Q: What is the target, and where does the binder sit?

A: It is an iron-sulfur cluster assembly protein from Candidatus Midichloriaceae, possibly just one domain of it. The binder, a nanobody, is modelled against a helix and tail at the target's C-terminus and some neighboring loops. The structures and outcomes here are all computed predictions, not experimental measurements.

Q: The target sequence is: MDLKDFIPQNSGEIFKDFTKEQISSINKIDNIRDKVIAILKLIYDPEISVNIWDLGLIYNIDISKKNIINIKMTLTSPTCPVADAIPQEIKTKIKSIITEAKEVNVELVWKPKWDKSMMTEEAKFILDLF

The starting nanobody, numbered sequentially rather than by an antibody scheme, is: QVQLVESGGGLVQAGGSLRLSCAASERSDSIHAMGWFRQAPGKEREFVAAINRSGDKTDYADSVKGRFTISRDNNKNTISLQMNSLKPEDTAVYYCAAAVKVIDGGQPIFKVHWGQGTQVTVSS

Predicted structure:
């Protein structure tokens, strides 16, 4: 599978807006943690075109009793110039959809180093890496 | 849109065999891999077996290696799962899965399409 088949041809439109149906489905979820996970499953890595949850890029989600959301995550490549946009996209989508969130912090970490074994079985199946 | 229709589930005694089949609809050219997942009561859905479009690459969960065989009919876009030496632990709903490329907001994404599932029950 050629990675360039996953890279968008227009660098100005890296991330899409969620549909009203997607937002409605998220808002029917009973707890904040599951809402956050549902949002992460809709955010796609711009190089690989698989969602960042199934790629195994999310290392930790911590939600305080005051609804402060802290996410630790990594990237598949530290050298990609569009990679800085993923943490901001996460913050933007969570703040706009989960109105009870008081604060959203997303921290890029590089340890442990991401590798393909961190992907879910679904992502490995999607990418034909079995 | 892709539709997946499973068949071949049922009740069988331990040590027995079953063969599952899954047929994909006429939009099969967007499918680059097919496979089987299963879900037992109270557990998460787990991978069972996969086969790529050409049929020359397969993979299996460790728990089924040597007992299950996935195969593909190249002309009908149908996969089969031959399940031998069945154990009560194999009891689950078996879901056909297709890895597809779709265009969403002008950008290609990759996702899984699922069948409705077929029940396999292995009695002791």
């Amino acid at each position: 599978m050629d990675l360039k088949d996953f890279i968008p041809q227009n660098s100005g439109e890296i991330f899409k807006d969620f549909t009203k149906e997607q937002i409605s489905s998220i808002n029917k979820i009973d707890n904040i943690r599951d809402k956050v996970i549902a949002i992460l499953k809709l955010i796609y890595d711009p190089e690989i075109s698989v969602n960042i949850w199934d790629l195994g890029l999310i290392y930790n989600i911590d939600i305080s009793k005051k609804n402060i959301i802290n996410i630790k995550m990594t990237l598949t490549s530290p050298t990609c110039p569009v990679a800085d946009a993923i943490p901001q996209e996460i913050k933007t989508k969570i703040k706009s959809i989960i109105t009870e969130a008081k604060e959203v912090n997303v921290e890029l970490v590089w340890k442990p180093k991401w590798d393909k074994s961190m992907m879910t079985e679904e992502a490995k199946f999607i990418l034909d890496l079995f | 849109q892709v539709q997946l229709v499973e068949s071949g589930g049922g009740l069988v005694q331990a040590g027995g065999s079953l063969r599952l089949s899954c047929a994909a609809s006429e939009r099969s050219d967007s499918i680059h891999a097919m496979g089987w997942f299963r879900q037992a009561p109270g557990k998460e859905r787990e991978f069972v077996a996969a086969i790529n479009r050409s049929g020359d690459k397969t993979d299996y969960a460790d728990s089924v290696k040597g007992r299950f065989t996935i195969s593909r009919d190249n002309n009908k876009n149908t996969i089969s799962l031959q399940m031998n030496s069945l154990k009560p632990e194999d009891t689950a709903v078996y879901y056909c899965a297709a890895a597809v490329k779709v265009i969403d907001g002008g950008q290609p994404i990759f996702k899984v399409h699922w069948g409705q599932g077929t029940q396999v029950t292995v009695s002791s």

Which residues meet?

A: The target's Glu121, Glu122, Phe125, Ile126 and Phe130 face the nanobody's framework and binding loops (CDRs). CDR3 also reaches target Lys16, Tyr44 and Ser49. Each candidate is compared with the baseline, the best design so far.

Q: What does G35V/I109V do to the starting design?

A: Binder Gly35, in CDR1, grazes target Phe125, and Ile109, in CDR3, rests against target Tyr44. The pair is strongly disfavored by the calculation, which finds no reliable binding pose. Valine may crowd a spot where glycine left room, but the two swaps cannot be judged separately.

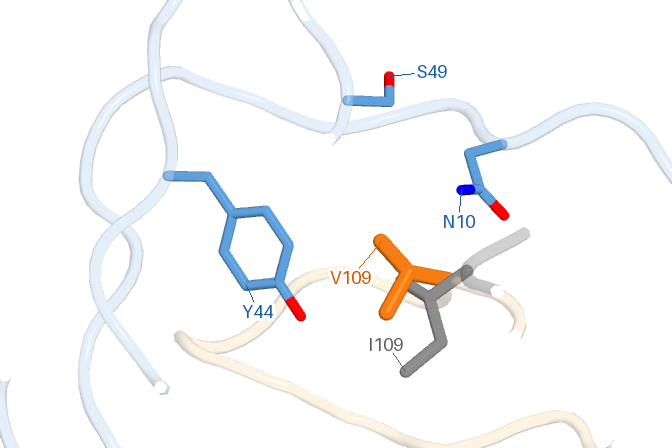
The I109V swap near target Asn10, Tyr44 and Ser49, with the old side chain gray, the new one orange and target residues blue. These views use one predicted model apiece and draw its polar contacts as dashes; only those that persist from model to model count as bonds in the text.

Q: What about G35L on its own?

A: Binder Gly35, lacking a side chain, only brushes target Phe125. Predicted affinity falls sharply, again with no trustworthy pose. A swap here is enough to do that, probably because leucine occupies space the target's ring needs.

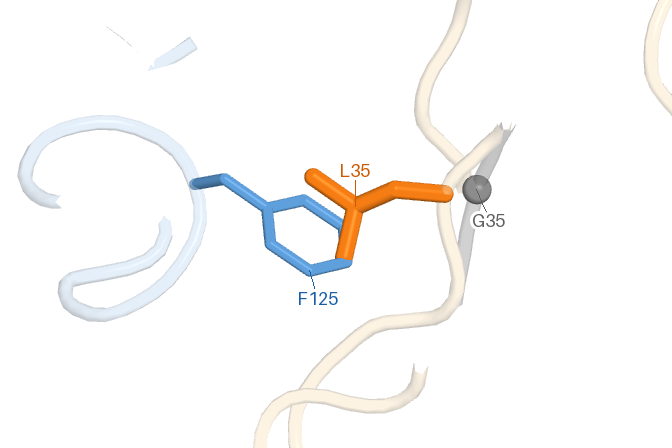
G35L laid onto the earlier design's pose, beside target Phe125.

Q: And A99F, in CDR3?

A: The methyl group of binder Ala99 lies against target Phe125. The swap is a large predicted loss, and the complex cannot be modelled with confidence. Two aromatic rings can stack well, but there is probably no room for another here.

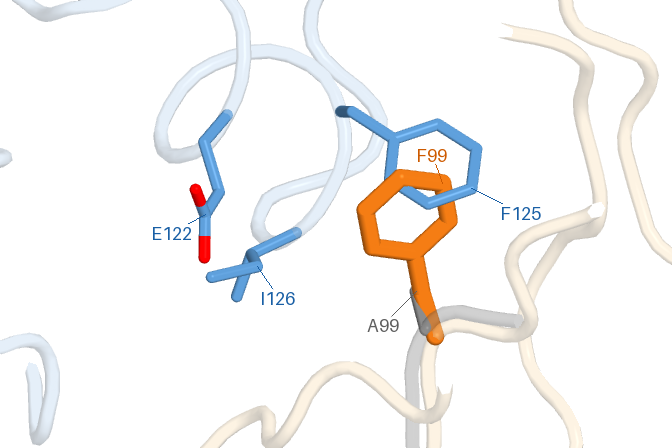
A99F laid onto the earlier design's pose, with target Glu122, Phe125 and Ile126.

Q: How does N52S/F110L fare?

A: Binder Asn52, in CDR2, skims target Asp128 and Phe130. Phe110, in CDR3, lies against target Ser49 and Ile126, and its backbone hydrogen-bonds to that of Ser49. Predicted affinity is lower. Ser52 stays peripheral, while Leu110 keeps the backbone bond and the Ile126 contact but stops packing against Ser49. That might matter, though neither swap is isolated.

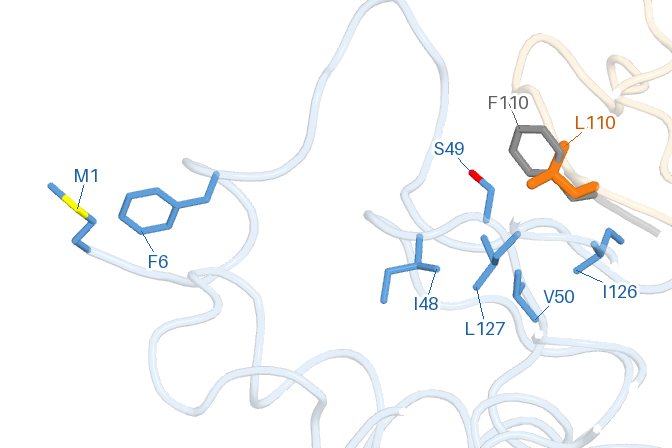
F110L among target Ile48, Ser49, Val50, Ile126 and Leu127.

Q: What happens with D59N?

A: Binder Asp59, in CDR2, sits against target Phe130. Predicted affinity rises, and this candidate becomes the baseline. Asn59 makes only light contact, with target Asp128, so tighter packing is an unlikely explanation. More plausibly, it helps to remove a negative charge near an acidic residue and the end of the target chain.

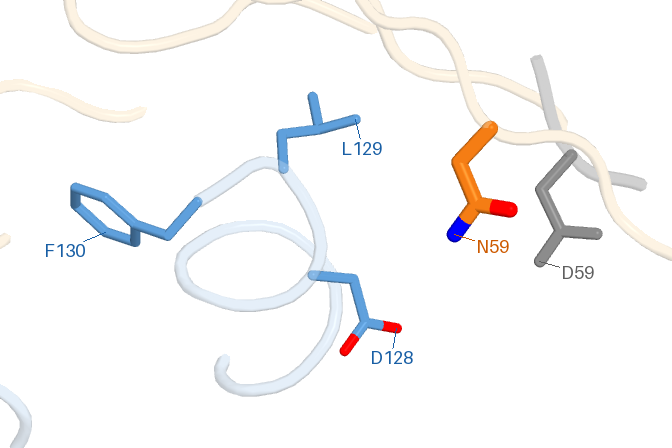
D59N beside target Asp128, Leu129 and Phe130.

Q: And K57R, nearby in CDR2?

A: In the current baseline, binder Lys57 leans on target Leu129. Predicted affinity is essentially unchanged, so lysine stays. Arg57 forms a salt bridge with target Asp128, but such pairs often add little when water competes for both charges.

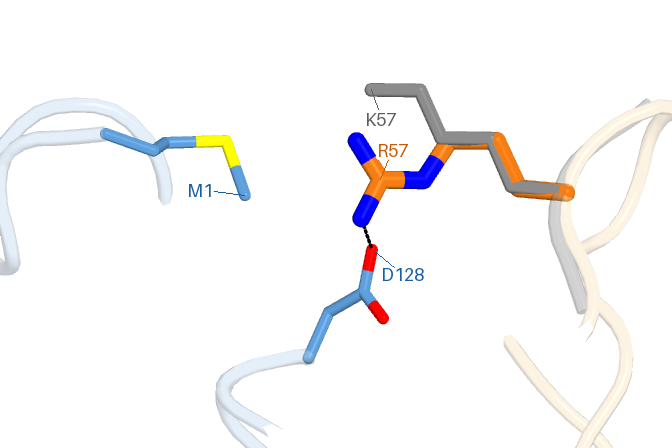
K57R with target Met1 and Asp128, the old binder laid onto the new pose.

Q: What comes of A33P/V112I?

A: Binder Ala33, in CDR1, just reaches target Phe125 and Leu129, while Val112, in CDR3, contacts Phe125 and Ile126. The result is a predicted gain, and both swaps join the baseline. Pro33 now presses on target Phe125 and Ile126, and Ile112 extends to Glu122. Binder Asn59 gains a hydrogen bond to target Asp128, although binder His32 loses its bond to the Ile126 backbone and Trp114 leaves Glu122. Slightly larger nonpolar side chains may fit the helix more closely, but the credit belongs to the pair.

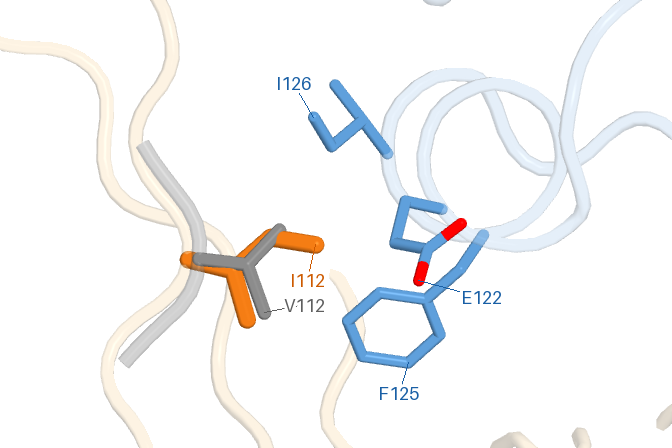
V112I against target Glu122, Phe125 and Ile126.

Q: What about D104E/F110T, both in CDR3?

A: Binder Asp104 makes a salt bridge with target Lys16, and Phe110 has its backbone bond to Ser49 and its packing on Ser49 and Ile126. Predicted affinity holds about level, so neither swap is kept. Glu104 merely grazes target Lys16 and Gln22, while Thr110 retains the backbone bond and the Ile126 contact. Unless the effects cancel, neither the salt bridge nor the ring seems essential.

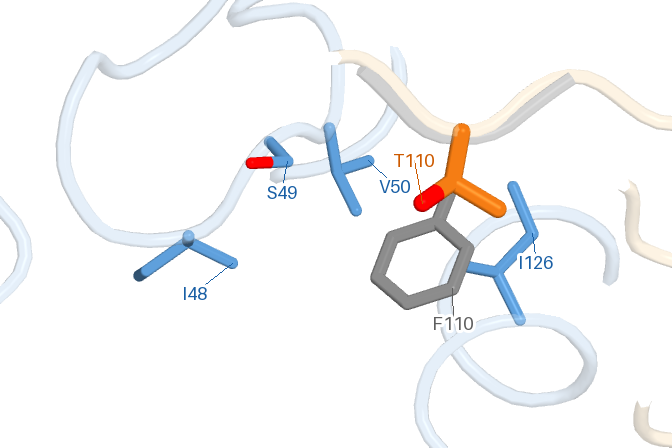
F110T near target Ile48, Ser49, Val50 and Ile126.

Q: What does N59D do in this baseline?

A: Binder Asn59 hydrogen-bonds to target Asp128 and touches Phe130. Predicted affinity is much lower. Asp59 still touches Phe130, but the hydrogen bond disappears and other contacts shift, with binder Phe47 leaving Phe130 and Gln107 losing its bond to the target's Tyr44 backbone. The two side chains are nearly the same shape, so repulsion from Asp128 is the likely cause, consistent with D59N.

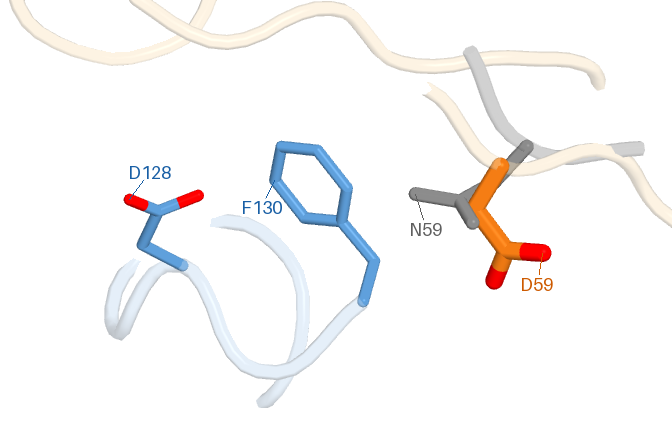
N59D beside target Asp128 and Phe130.

Q: How does I109L/F110L turn out?

A: Binder Ile109 rests on target Tyr44, and Phe110 on Ser49 and Ile126. The calculation strongly disfavors the pair. Leu109 still meets Tyr44, and Leu110 keeps the old contacts while adding target Val50 and Phe130. Meanwhile, binder Asn59 loses its hold on Asp128 and Phe130, and binder Phe47 also parts from Phe130. The target's tail may be settling less favorably, but either swap could be responsible.

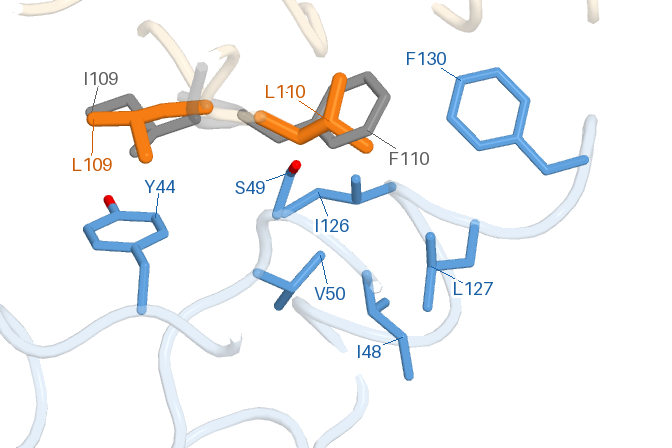
I109L/F110L with target Tyr44, Ser49, Val50, Ile126 and Phe130.

Q: And P108T/I112V?

A: In CDR3, the backbone of binder Pro108 hydrogen-bonds to target Ser49, and Ile112 spans Glu122, Phe125 and Ile126. Predicted affinity falls. Thr108 preserves the bond, but Val112 no longer reaches Glu122, which binder Trp114 touches instead. Binder Gln107 also loses its bond to the target's Tyr44 backbone. A looser loop without proline, thinner packing at 112, or both could account for it.

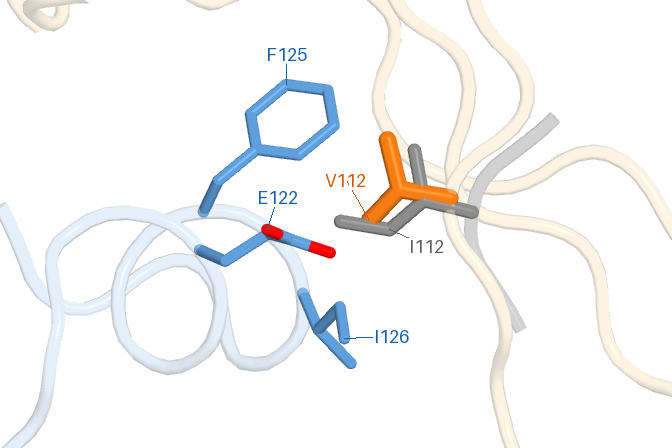
I112V against target Glu122, Phe125 and Ile126.

Q: What does F110K do?

A: Binder Phe110 lies between target Ser49 and Ile126, its backbone bonded to Ser49. Predicted affinity is higher, making this the new baseline. Lys110 keeps those contacts, as its long hydrocarbon stem can pack too. Binder Pro33 gains contact with target Asp128, and framework Phe37 and Phe47 with Glu122 and Phe125 respectively, while Asn59 loses its hydrogen bond to Asp128. A positive charge may suit this acidic end of the target, though no new salt bridge at 110 supports that idea.

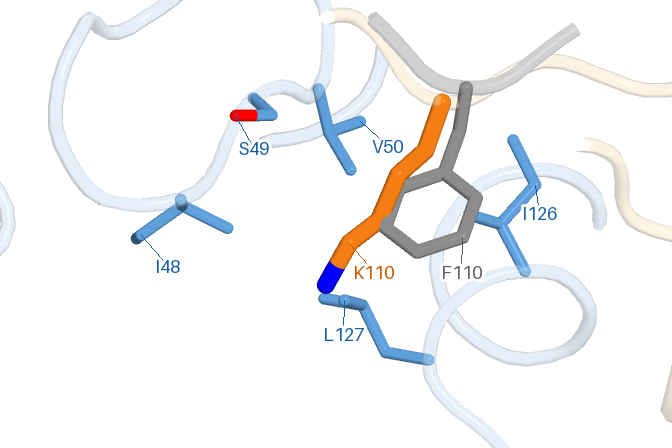
F110K among target Ile48, Ser49, Val50, Ile126 and Leu127.

Q: What about N52Y?

A: Binder Asn52 has only a glancing contact with target Asp128. The swap brings a predicted loss. Tyr52 does press against Asp128, but a bulky ring may crowd the tail or shield the carboxylate from water without compensating it.

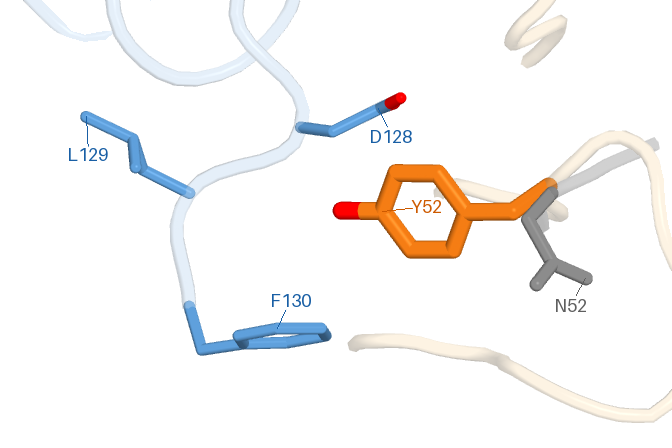
N52Y beside target Asp128, Leu129 and Phe130.

Q: And N52S at the same position?

A: The starting point is again binder Asn52 brushing target Asp128. Predicted affinity hardly moves, and asparagine stays. Ser52 is just as peripheral, so either small polar residue seems acceptable. This points to F110L as the cause of the earlier N52S/F110L loss, though the baseline has since changed.

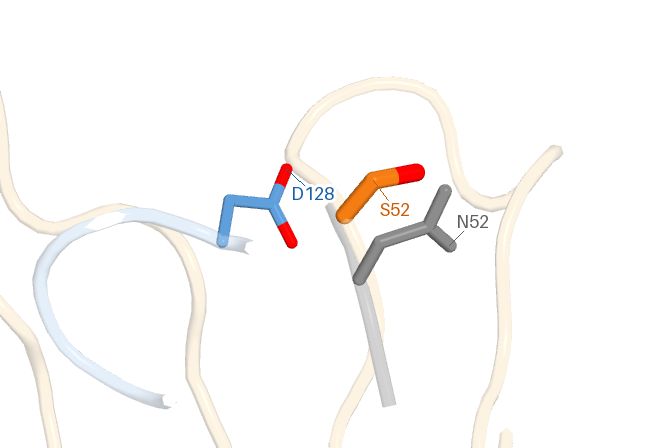
N52S near target Asp128.

Q: How does G35F fare?

A: Binder Gly35 still sits at the edge of target Phe125. Predicted affinity falls steeply, and no dependable pose emerges. Every candidate with a side chain here behaves this way, suggesting that glycine's contribution is the space it leaves.

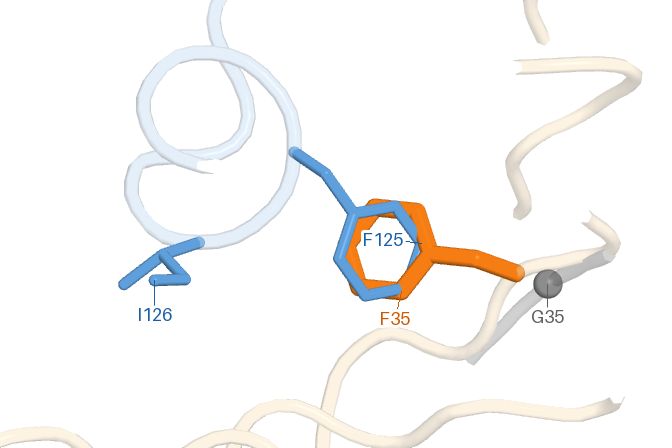
G35F laid onto the earlier design's pose, with target Phe125 and Ile126.

Q: What happens with A99V?

A: Binder Ala99 nestles against target Phe125. The predicted loss is large. Val99 touches both Phe125 and Ile126, while binder Lys110 stops packing on target Ser49. Taken with A99F, this suggests a space so tight that even valine disturbs the fit.

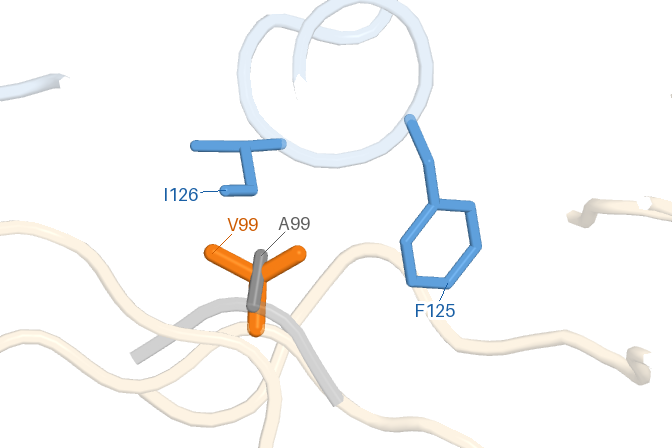
A99V against target Phe125 and Ile126.

Q: And K57N?

A: Binder Lys57 now forms a salt bridge with target Asp128 and a hydrogen bond to its backbone. The calculation shows no real preference, so lysine remains. Asn57 gives up both interactions and scarcely reaches Asp128. As with arginine, charge pairing here appears to be worth little.

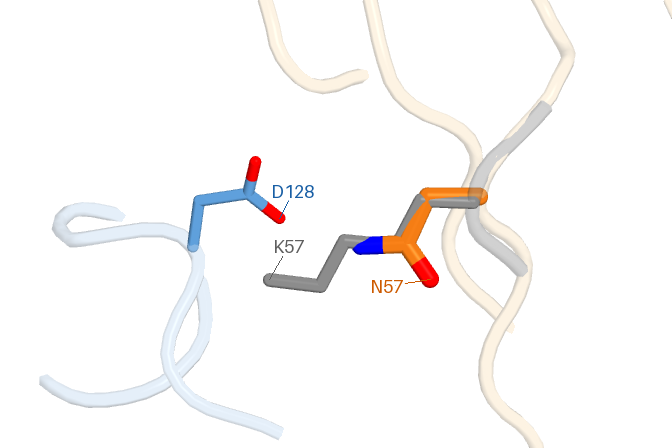
K57N near target Asp128.

Q: What does D104E do by itself?

A: Binder Asp104 packs against target Lys16 and pairs with its charge. Predicted affinity is about the same, and the baseline stands. The longer Glu104 loses the salt bridge and only skims Lys16 and Gln22. That bridge thus looks dispensable, and F110T was probably near neutral in the earlier pairing too.

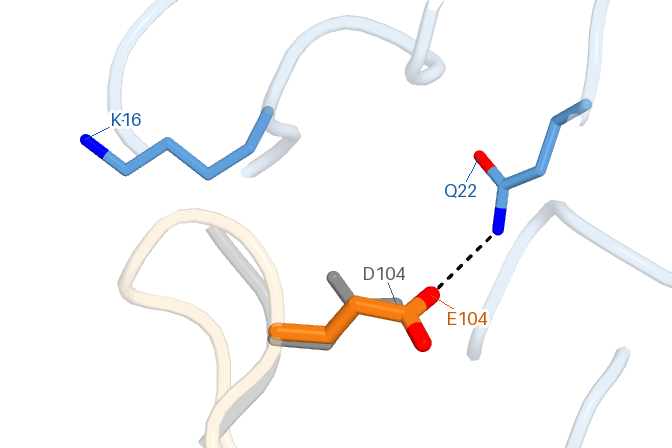
D104E near target Lys16 and Gln22.

Q: Which design is best overall?

A: The one carrying A33P/D59N/F110K/V112I. Its predicted affinity is much higher than the starting design's, and its interface is modelled with confidence.

Its sequence is: QVQLVESGGGLVQAGGSLRLSCAASERSDSIHPMGWFRQAPGKEREFVAAINRSGDKTNYADSVKGRFTISRDNNKNTISLQMNSLKPEDTAVYYCAAAVKVIDGGQPIKKIHWGQGTQVTVSS

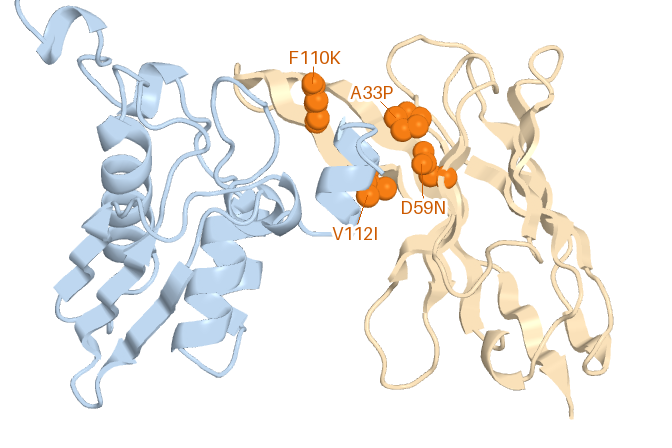
The whole final complex, with the target pale blue, the binder pale orange and side chains that differ from the start as orange spheres.

Q: So what does this target want from a binder?

A: The predictions favor a close-fitting nonpolar pocket for target Phe125, lined by binder Pro33, Phe37, Phe47, Ala50, Ala97, Ala99 and Ile112. Gly35 and Ala99 should stay small, since every candidate enlarging either is strongly disfavored. The modest extra bulk of Pro33 and Ile112 is favored as a pair.

CDR3 holds target Ser49 through the backbone at binder positions 108 and 110, with Ile109 against target Tyr44. Lysine is the favored side chain at 110. Candidates with leucine there, or with replacements for Pro108 or Ile109, all show predicted losses, though always alongside another swap.

Near target Asp128, the calculation favors a neutral amide at binder position 59 and a small polar residue at 52, so aspartate at 59 and tyrosine at 52 are to be avoided. The salt bridges from binder positions 57 and 104 can be lost at little predicted cost. Leaving room for target Phe125 and keeping negative charge away from Asp128 appear to matter much more.